# Tuning a minibinder against a YbaK-domain protein

The starting design was a 68-residue minibinder that rested its second helix against the target, a YbaK/aminoacyl-tRNA synthetase-associated domain-containing protein from a Chloroflexia bacterium. All structures and outcomes here were computed, and none was checked by experiment.

Target: MSETVTPDGAKQRMIDLMDTVGADYKVYTHRPIRNYDDAELARQESGFTGTESKSLVLKSGDAVIVYVTLAGRRVDFKAVRAHLGGPKPKILGDEELWSRFAAEPGAAYPFGFDEDVRIYVDPDIYGAGWLLLSLVLPTETVQIRGSDIRKVFAHVANPVEEVTTFNAALSTSN

Starting design: MEKARKLLEEFLKIFPEFKVTVRIYEKDGIVYFEVEYYDDEDAQPDYDLFEFLWKNFGGYRFKIIEAQ

This is the structural model for those sequences.
Amino acid sequence: MSETVTPDGAKQRMIDLMDTVGADYKVYTHRPIRNYDDAELARQESGFTGTESKSLVLKSGDAVIVYVTLAGRRVDFKAVRAHLGGPKPKILGDEELWSRFAAEPGAAYPFGFDEDVRIYVDPDIYGAGWLLLSLVLPTETVQIRGSDIRKVFAHVANPVEEVTTFNAALSTSN
Amino acid sequence: MEKARKLLEEFLKIFPEFKVTVRIYEKDGIVYFEVEYYDDEDAQPDYDLFEFLWKNFGGYRFKIIEAQ
């Protein structure tokens, strides 16, 4: 079921999924976000607010997975490897991220990609009143009810698993 | 390029246990951080460096790549 991914195609899949489940969401177009300062300016200039999410795209052997969590949370790769049971997971390289997701680093998104990609979700994202996520390109952001992204994950054909163990402990720096 | 090197020094002070060599160069307006690391089952220096630069290296385009 794999095909060449384009930005327009991936964006349309995300929009179709959110529309299908009746999610309460809005799309904002803004300056490219390629760092924290850009994100703050984009929010100020375009008037959107919310809790930022991040989607980390990992490769373990031949398997590609996406871990969705809140921005600012550090990922515990030892815990991820222990859960997956395979080779040490690594950040997906830039070329493969582009070819498979039409995404650049920092702009990965949590759904609307190929169905063979397994999704792991930090359920703390569901508690956001408004959750912010990339809409494929660094110039577009989705603001979605945290409770409604749960409906999207229940609908997608991708395997989805909620995980509470993938983030590093806040009080230890080892 | 001077800011990039200063930030790399700060990053390595935060993570003194990373056993890495990082080469910094600019190509086509992008600052590259080329990371060579020795196998460490628990370390993901490229991930942590990306998060650090995302927050602290505003106004610059950067990429992190793994050396062979």

Along that helix, the binder's Q44 and Y47 lay against target F77, D48 and E51 formed salt bridges with target R74 and K54, and F50 covered target P105 and G106. Binder W54 nestled against the target stretch from I33 to Y36. Each mutant below was compared with its parent, the best design up to that point.

## F57A/E66D

Computed binding went up with F57A/E66D, which became the parent. Binder position 57 made no lasting target contact before or after, and the shorter aspartate at 66, on the third strand, gave up a salt bridge to target K90. The backbone of binder G58 gained a hydrogen bond to target N35, which may have helped.

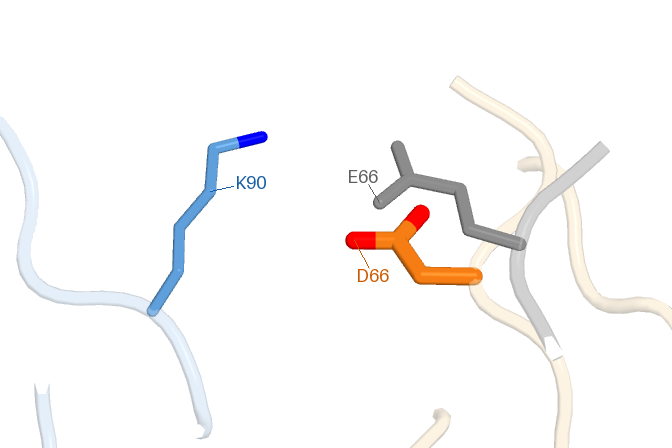
E66D beside target K90, with the old side chain in gray, the new in orange and target residues in blue. Dashes in these pictures mark polar contacts in a single prediction; the description keeps to bonds found in a majority of the models.

## E36K/K63R

E36K/K63R was predicted to strengthen binding and was kept. Binder position 36, on the second strand, stayed off the target. On the third strand, K63 had only grazed target D94, whereas arginine formed a salt bridge with it and leaned on P105. Its longer reach and broad charged tip are a plausible explanation.

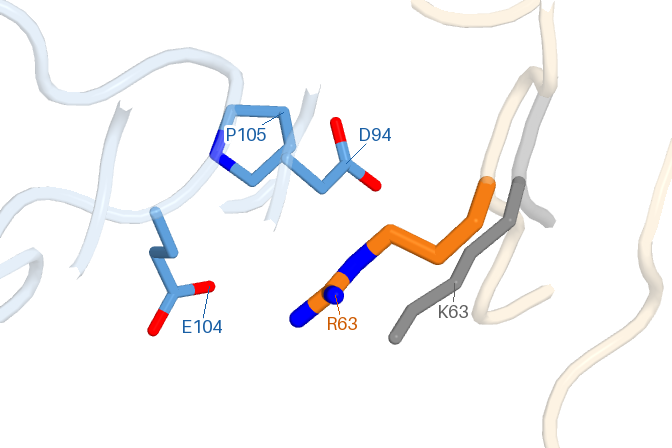
K63R with target D94, E104 and P105.

## F15L/D48N/R63L

F15L/D48N/R63L ranked far lower than the parent and could not be placed reliably on the target. It removed the binder's aromatic ring beside target R74 and the charges that had paired with R74 and D94. Those losses may have compounded, but their shares are unknown.

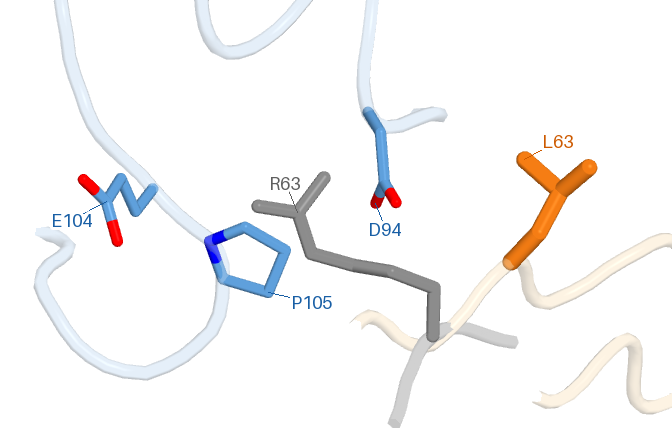
R63L with target D94, E104 and P105.

## I14K/D39G

I14K/D39G left computed binding about the same, so the parent stayed. Neither binder position, in the first helix and a loop respectively, held a steady target contact. Elsewhere, binder Y37 gained a hydrogen bond to target K88, while D66 lost a pairing with target K90.

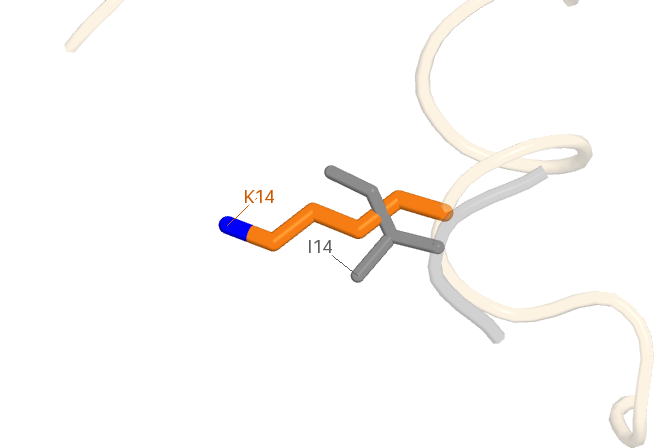
I14K, with no target residue near enough to draw.

## D46I/Y47E

D46I/Y47E was predicted to boost binding and was carried forward. Both substitutions lie in the binder's second helix. D46 had only brushed target I91, while isoleucine packed against it, a better match for a hydrophobic side chain. E47 gave up the tyrosine's hydrogen bonds to the backbone of target R73 and V75, but kept touching L56 and F77 and turned a hydrogen bond with K54 into a salt bridge. Binder Y37 also settled onto target K90 and I91, although the G58 hydrogen bond and R63's contact with P105 lapsed.

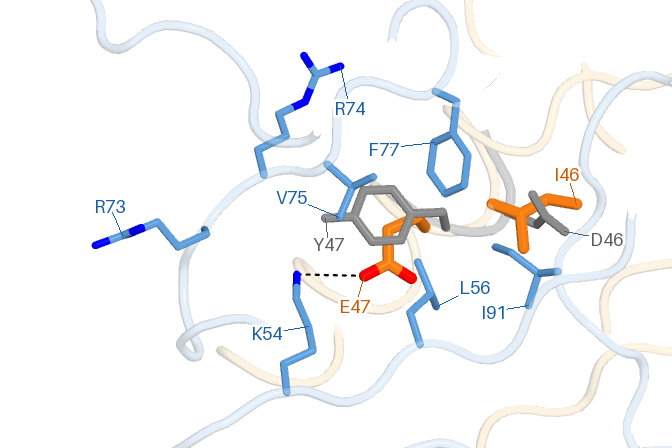
Y47E and D46I among target K54, L56, V75, F77 and I91.

## Q44H/F50Y

Computed binding went down with Q44H/F50Y, and the mutant was dropped. In the second helix, glutamine had hydrogen-bonded to the backbone of target V75 and F77; histidine kept only the V75 bond. Tyrosine traded F50's packing on target P105 and G106 for a hydrogen bond to the G106 backbone. The binder also shifted, pulling Y37 off target K90 and I91, and fresh contacts with V75 and N35 apparently did not compensate.

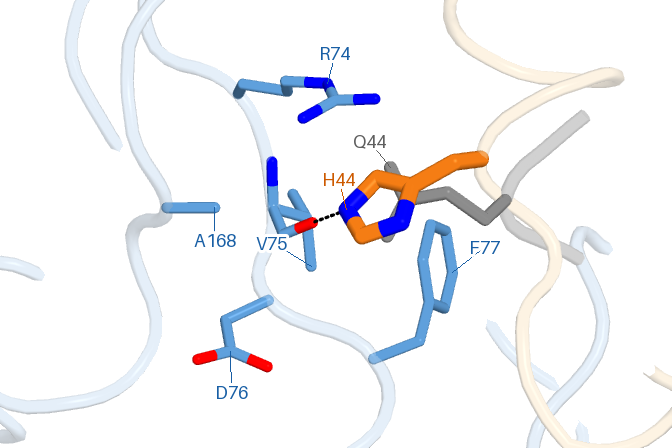
Q44H with target R74, V75, D76 and F77.

## A43G/I64L

A43G/I64L ranked lower and was set aside. On the binder's third strand, leucine reproduced I64's contacts with target I91, G93 and D94. Glycine gained a backbone hydrogen bond to target P89 but lost the alanine's packing against F77 and I91. That loss, along with glycine's tendency to loosen a helix, may explain the decline.

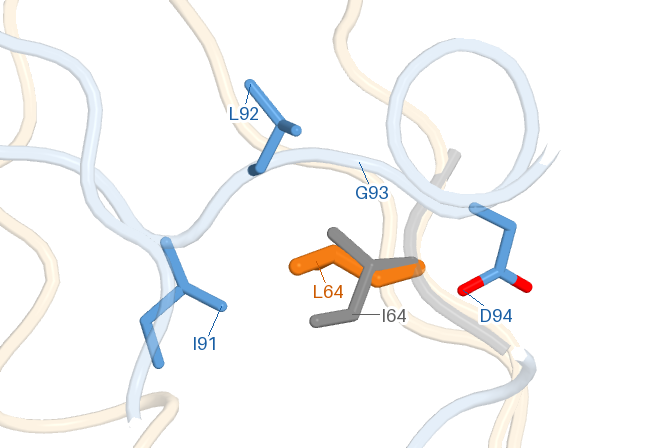
I64L with target I91, L92, G93 and D94.

## D39G/D42G/P45V

D39G/D42G/P45V raised computed binding and became the new parent. These substitutions, around the start of the binder's second helix, removed salt bridges from D39 to target K90 and from D42 to K88, while position 45 stayed out of contact. Binder D40 took over K88, F15 packed on target R74 and G58 regained target N35, though Y37 lost its hold. The contacts do not clearly explain the gain; the glycines may have let the loop resettle.

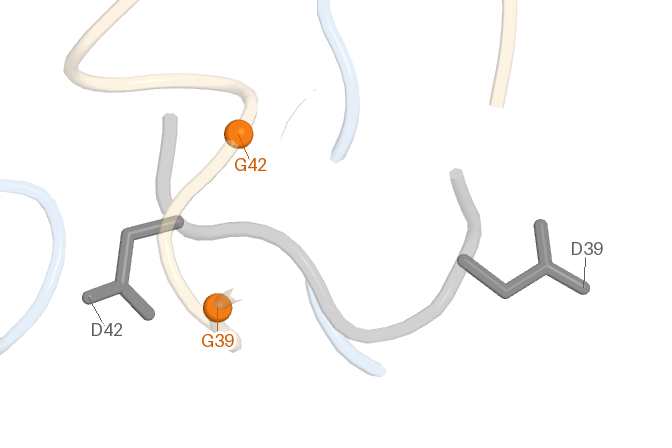
D39G and D42G, with the old binder laid onto the new pose and no target residue near enough to draw.

## E51M/G58R

E51M/G58R ranked level with the parent and was not adopted. Methionine exchanged the helix's E51 salt bridge with target K54 for contact with G72. In the following loop, arginine lost the backbone hydrogen bond to target N35 but paired with target D37. Gains and losses may have cancelled.

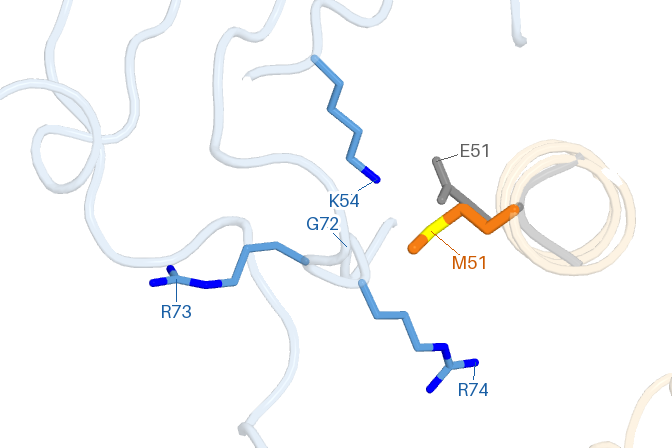
E51M with target K54, G72, R73 and R74.

## F15W/K55A

Computed binding hardly moved with F15W/K55A, and the parent stood. In its binder loop, tryptophan lay against target R74 as phenylalanine had, suggesting that either ring suits the arginine. Position 55, in the second helix, only skimmed target Y36 with either side chain.

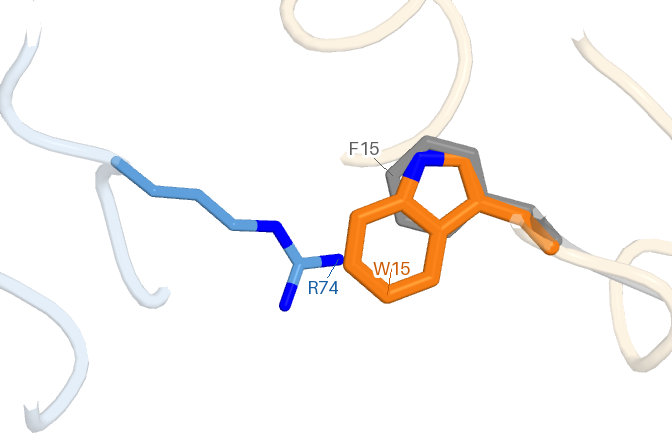
F15W against target R74.

## A43V/R63E

A43V/R63E was predicted to weaken binding and was discarded. Valine extended the binder's contact from target F77 to P89, K90 and I91, though more contact need not mean a better fit. Glutamate replaced R63's salt bridge with a negative charge next to target D94, a likely source of repulsion.

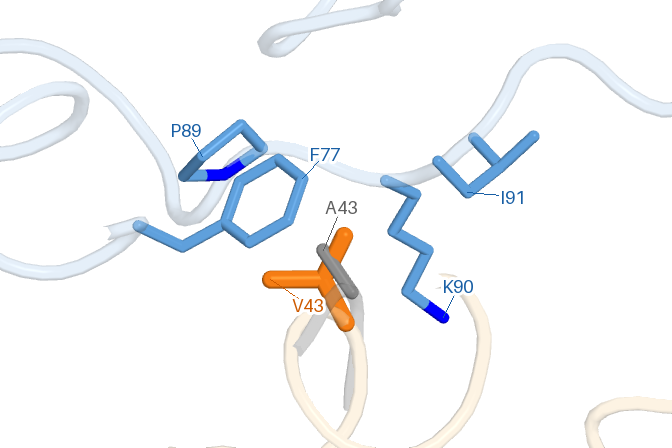
A43V with target F77, P89, K90 and I91.

## I46K/E47Y

I46K/E47Y ranked below the parent, which was retained. Lysine largely lost the binder's packing against target I91. The restored tyrosine recovered its hydrogen bonds to the backbone of target R73 and V75, but met K54 with a hydrogen bond instead of a salt bridge. Either exchange could have been costly.

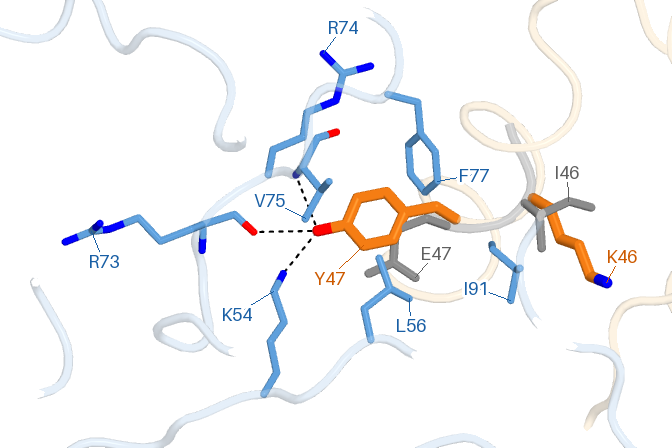
E47Y and I46K among target K54, L56, V75, F77 and I91.

## F50M/E51I/G59S

F50M/E51I/G59S was predicted to diminish binding and went no further. Methionine kept the binder's contact with target P105 but lost G106, perhaps for want of a flat ring. Isoleucine gave up the salt bridge to target K54 for glancing contacts. Loop position 59 remained at the fringe of target N35.

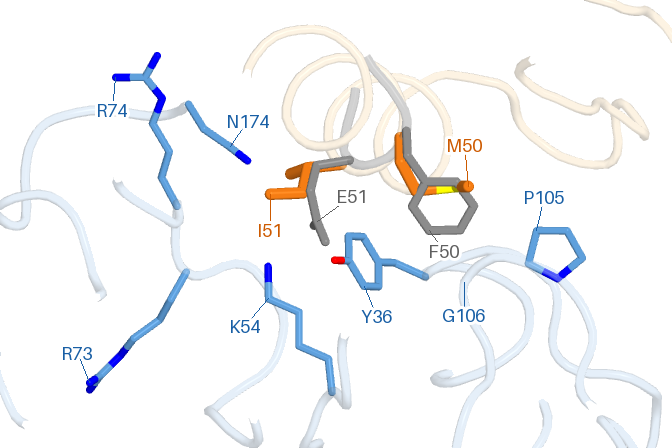
E51I and F50M with target Y36, K54, R74, P105 and G106.

## E41D/E47Y

E41D/E47Y made little difference to computed binding, so the parent was kept. Binder loop position 41 stayed clear of the target, and tyrosine made the same contacts as in I46K/E47Y. Position 47 therefore seems to accept either residue, which points to position 46 as the likelier cause of both that decline and the gain from D46I/Y47E.

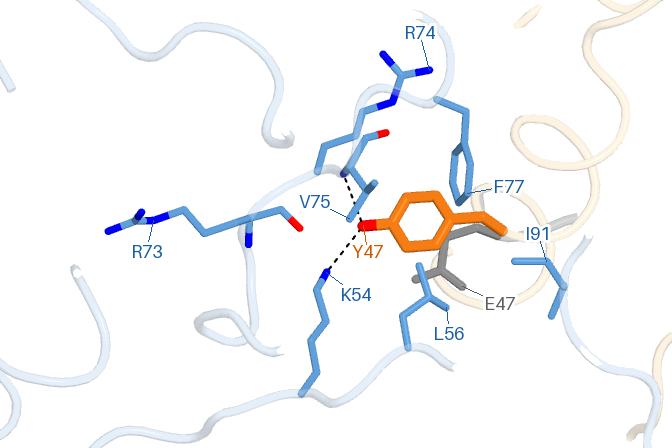
E47Y with target K54, L56, R73, V75 and F77.

## F62N/D66E

Computed binding fell with F62N/D66E, and it was not kept. On the binder's third strand, F62 had only grazed target R34 and D66 target K90, and neither replacement held a contact. Binder G58 lost target N35 and R63 slipped off P105, so the effect may have been indirect, through how the strand sat.

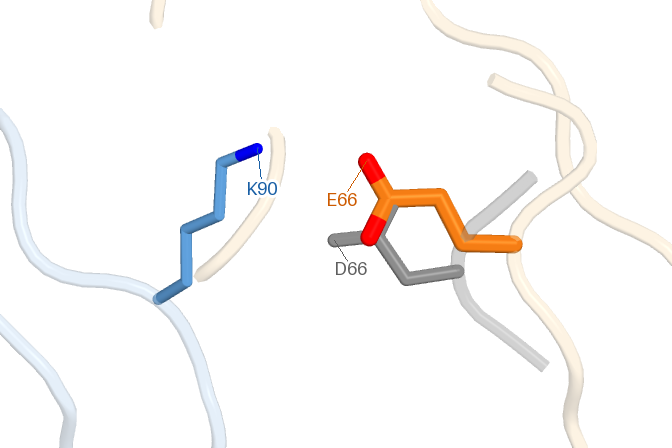
D66E beside target K90.

## A43L/G58L

A43L/G58L ranked far lower, yielded no dependable binding pose and was abandoned. Leucine may have been too bulky where the binder's A43 had met target F77. The other substitution could also have disturbed the loop contact with target N35, although arginine had been tolerated at 58 alongside E51M.

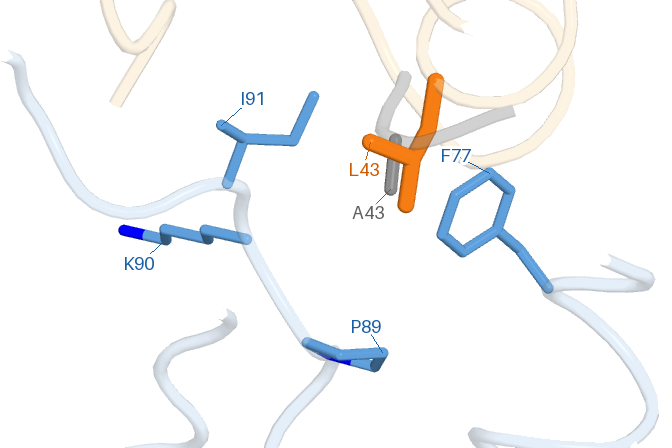
A43L with target F77, P89, K90 and I91.

## A43E/F50Y

A43E/F50Y was predicted to weaken binding sharply and was rejected. Binder E43 still touched target F77 and added a salt bridge to K88, but brought a charge into a largely hydrophobic spot. Y50 again swapped packing on target P105 and G106 for a hydrogen bond to the G106 backbone. Both exchanges may have cost more than their polar contacts returned.

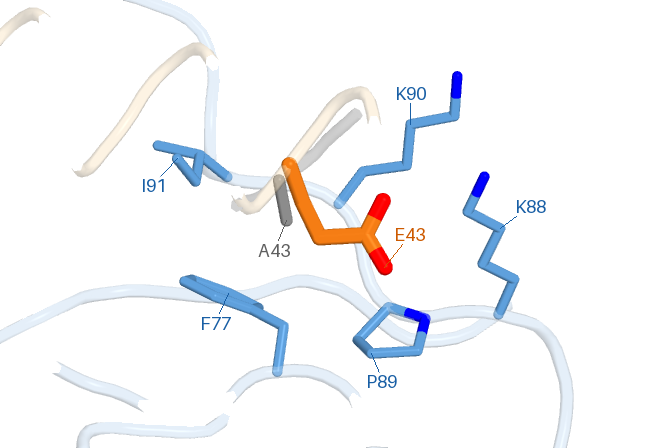
A43E with target F77, K88, P89, K90 and I91.

## The final design

The best design was the one reached with D39G/D42G/P45V, which also carried F57A/E66D, E36K/K63R and D46I/Y47E. It ranked far higher than the start, and its interface was predicted with confidence.

Final design: MEKARKLLEEFLKIFPEFKVTVRIYEKDGIVYFEVKYYGDEGAQVIEDLFEFLWKNAGGYRFRIIDAQ

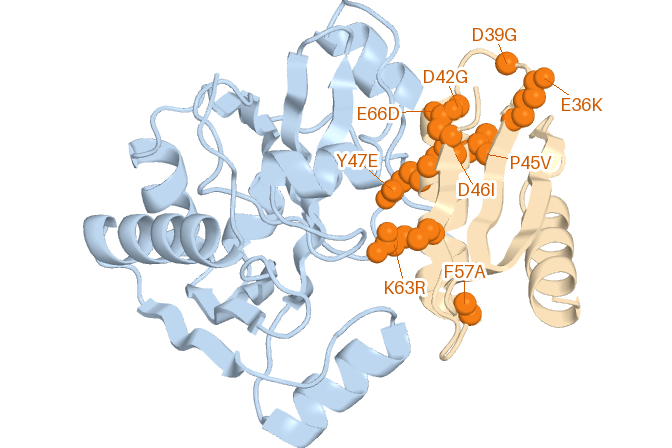
The final complex, with the target in pale blue, the binder in pale orange and side chains that differ from the start as orange spheres.

## What this target wants

The predictions favor a helix that fits closely against the target's hydrophobic patches: a small alanine at binder position 43 against F77, isoleucine at 46 against I91, and phenylalanine at 50 over P105 and G106. Binder Q44 supplies hydrogen bonds to the target backbone. W54 stayed against target I33 to Y36, though it was never varied.

Around that core, they favor complementary charges: arginine at binder position 63 for target D94, and acids at 40, 48 and 51 for target K88, R74 and K54. Binder position 47 accepted glutamate or tyrosine, and 15 accepted phenylalanine or tryptophan.

Mutants ranked lower when they replaced the binder's A43 or F50, put lysine at 46, or removed the positive charge at 63. Each carried more than one substitution, so these are patterns to avoid rather than isolated effects.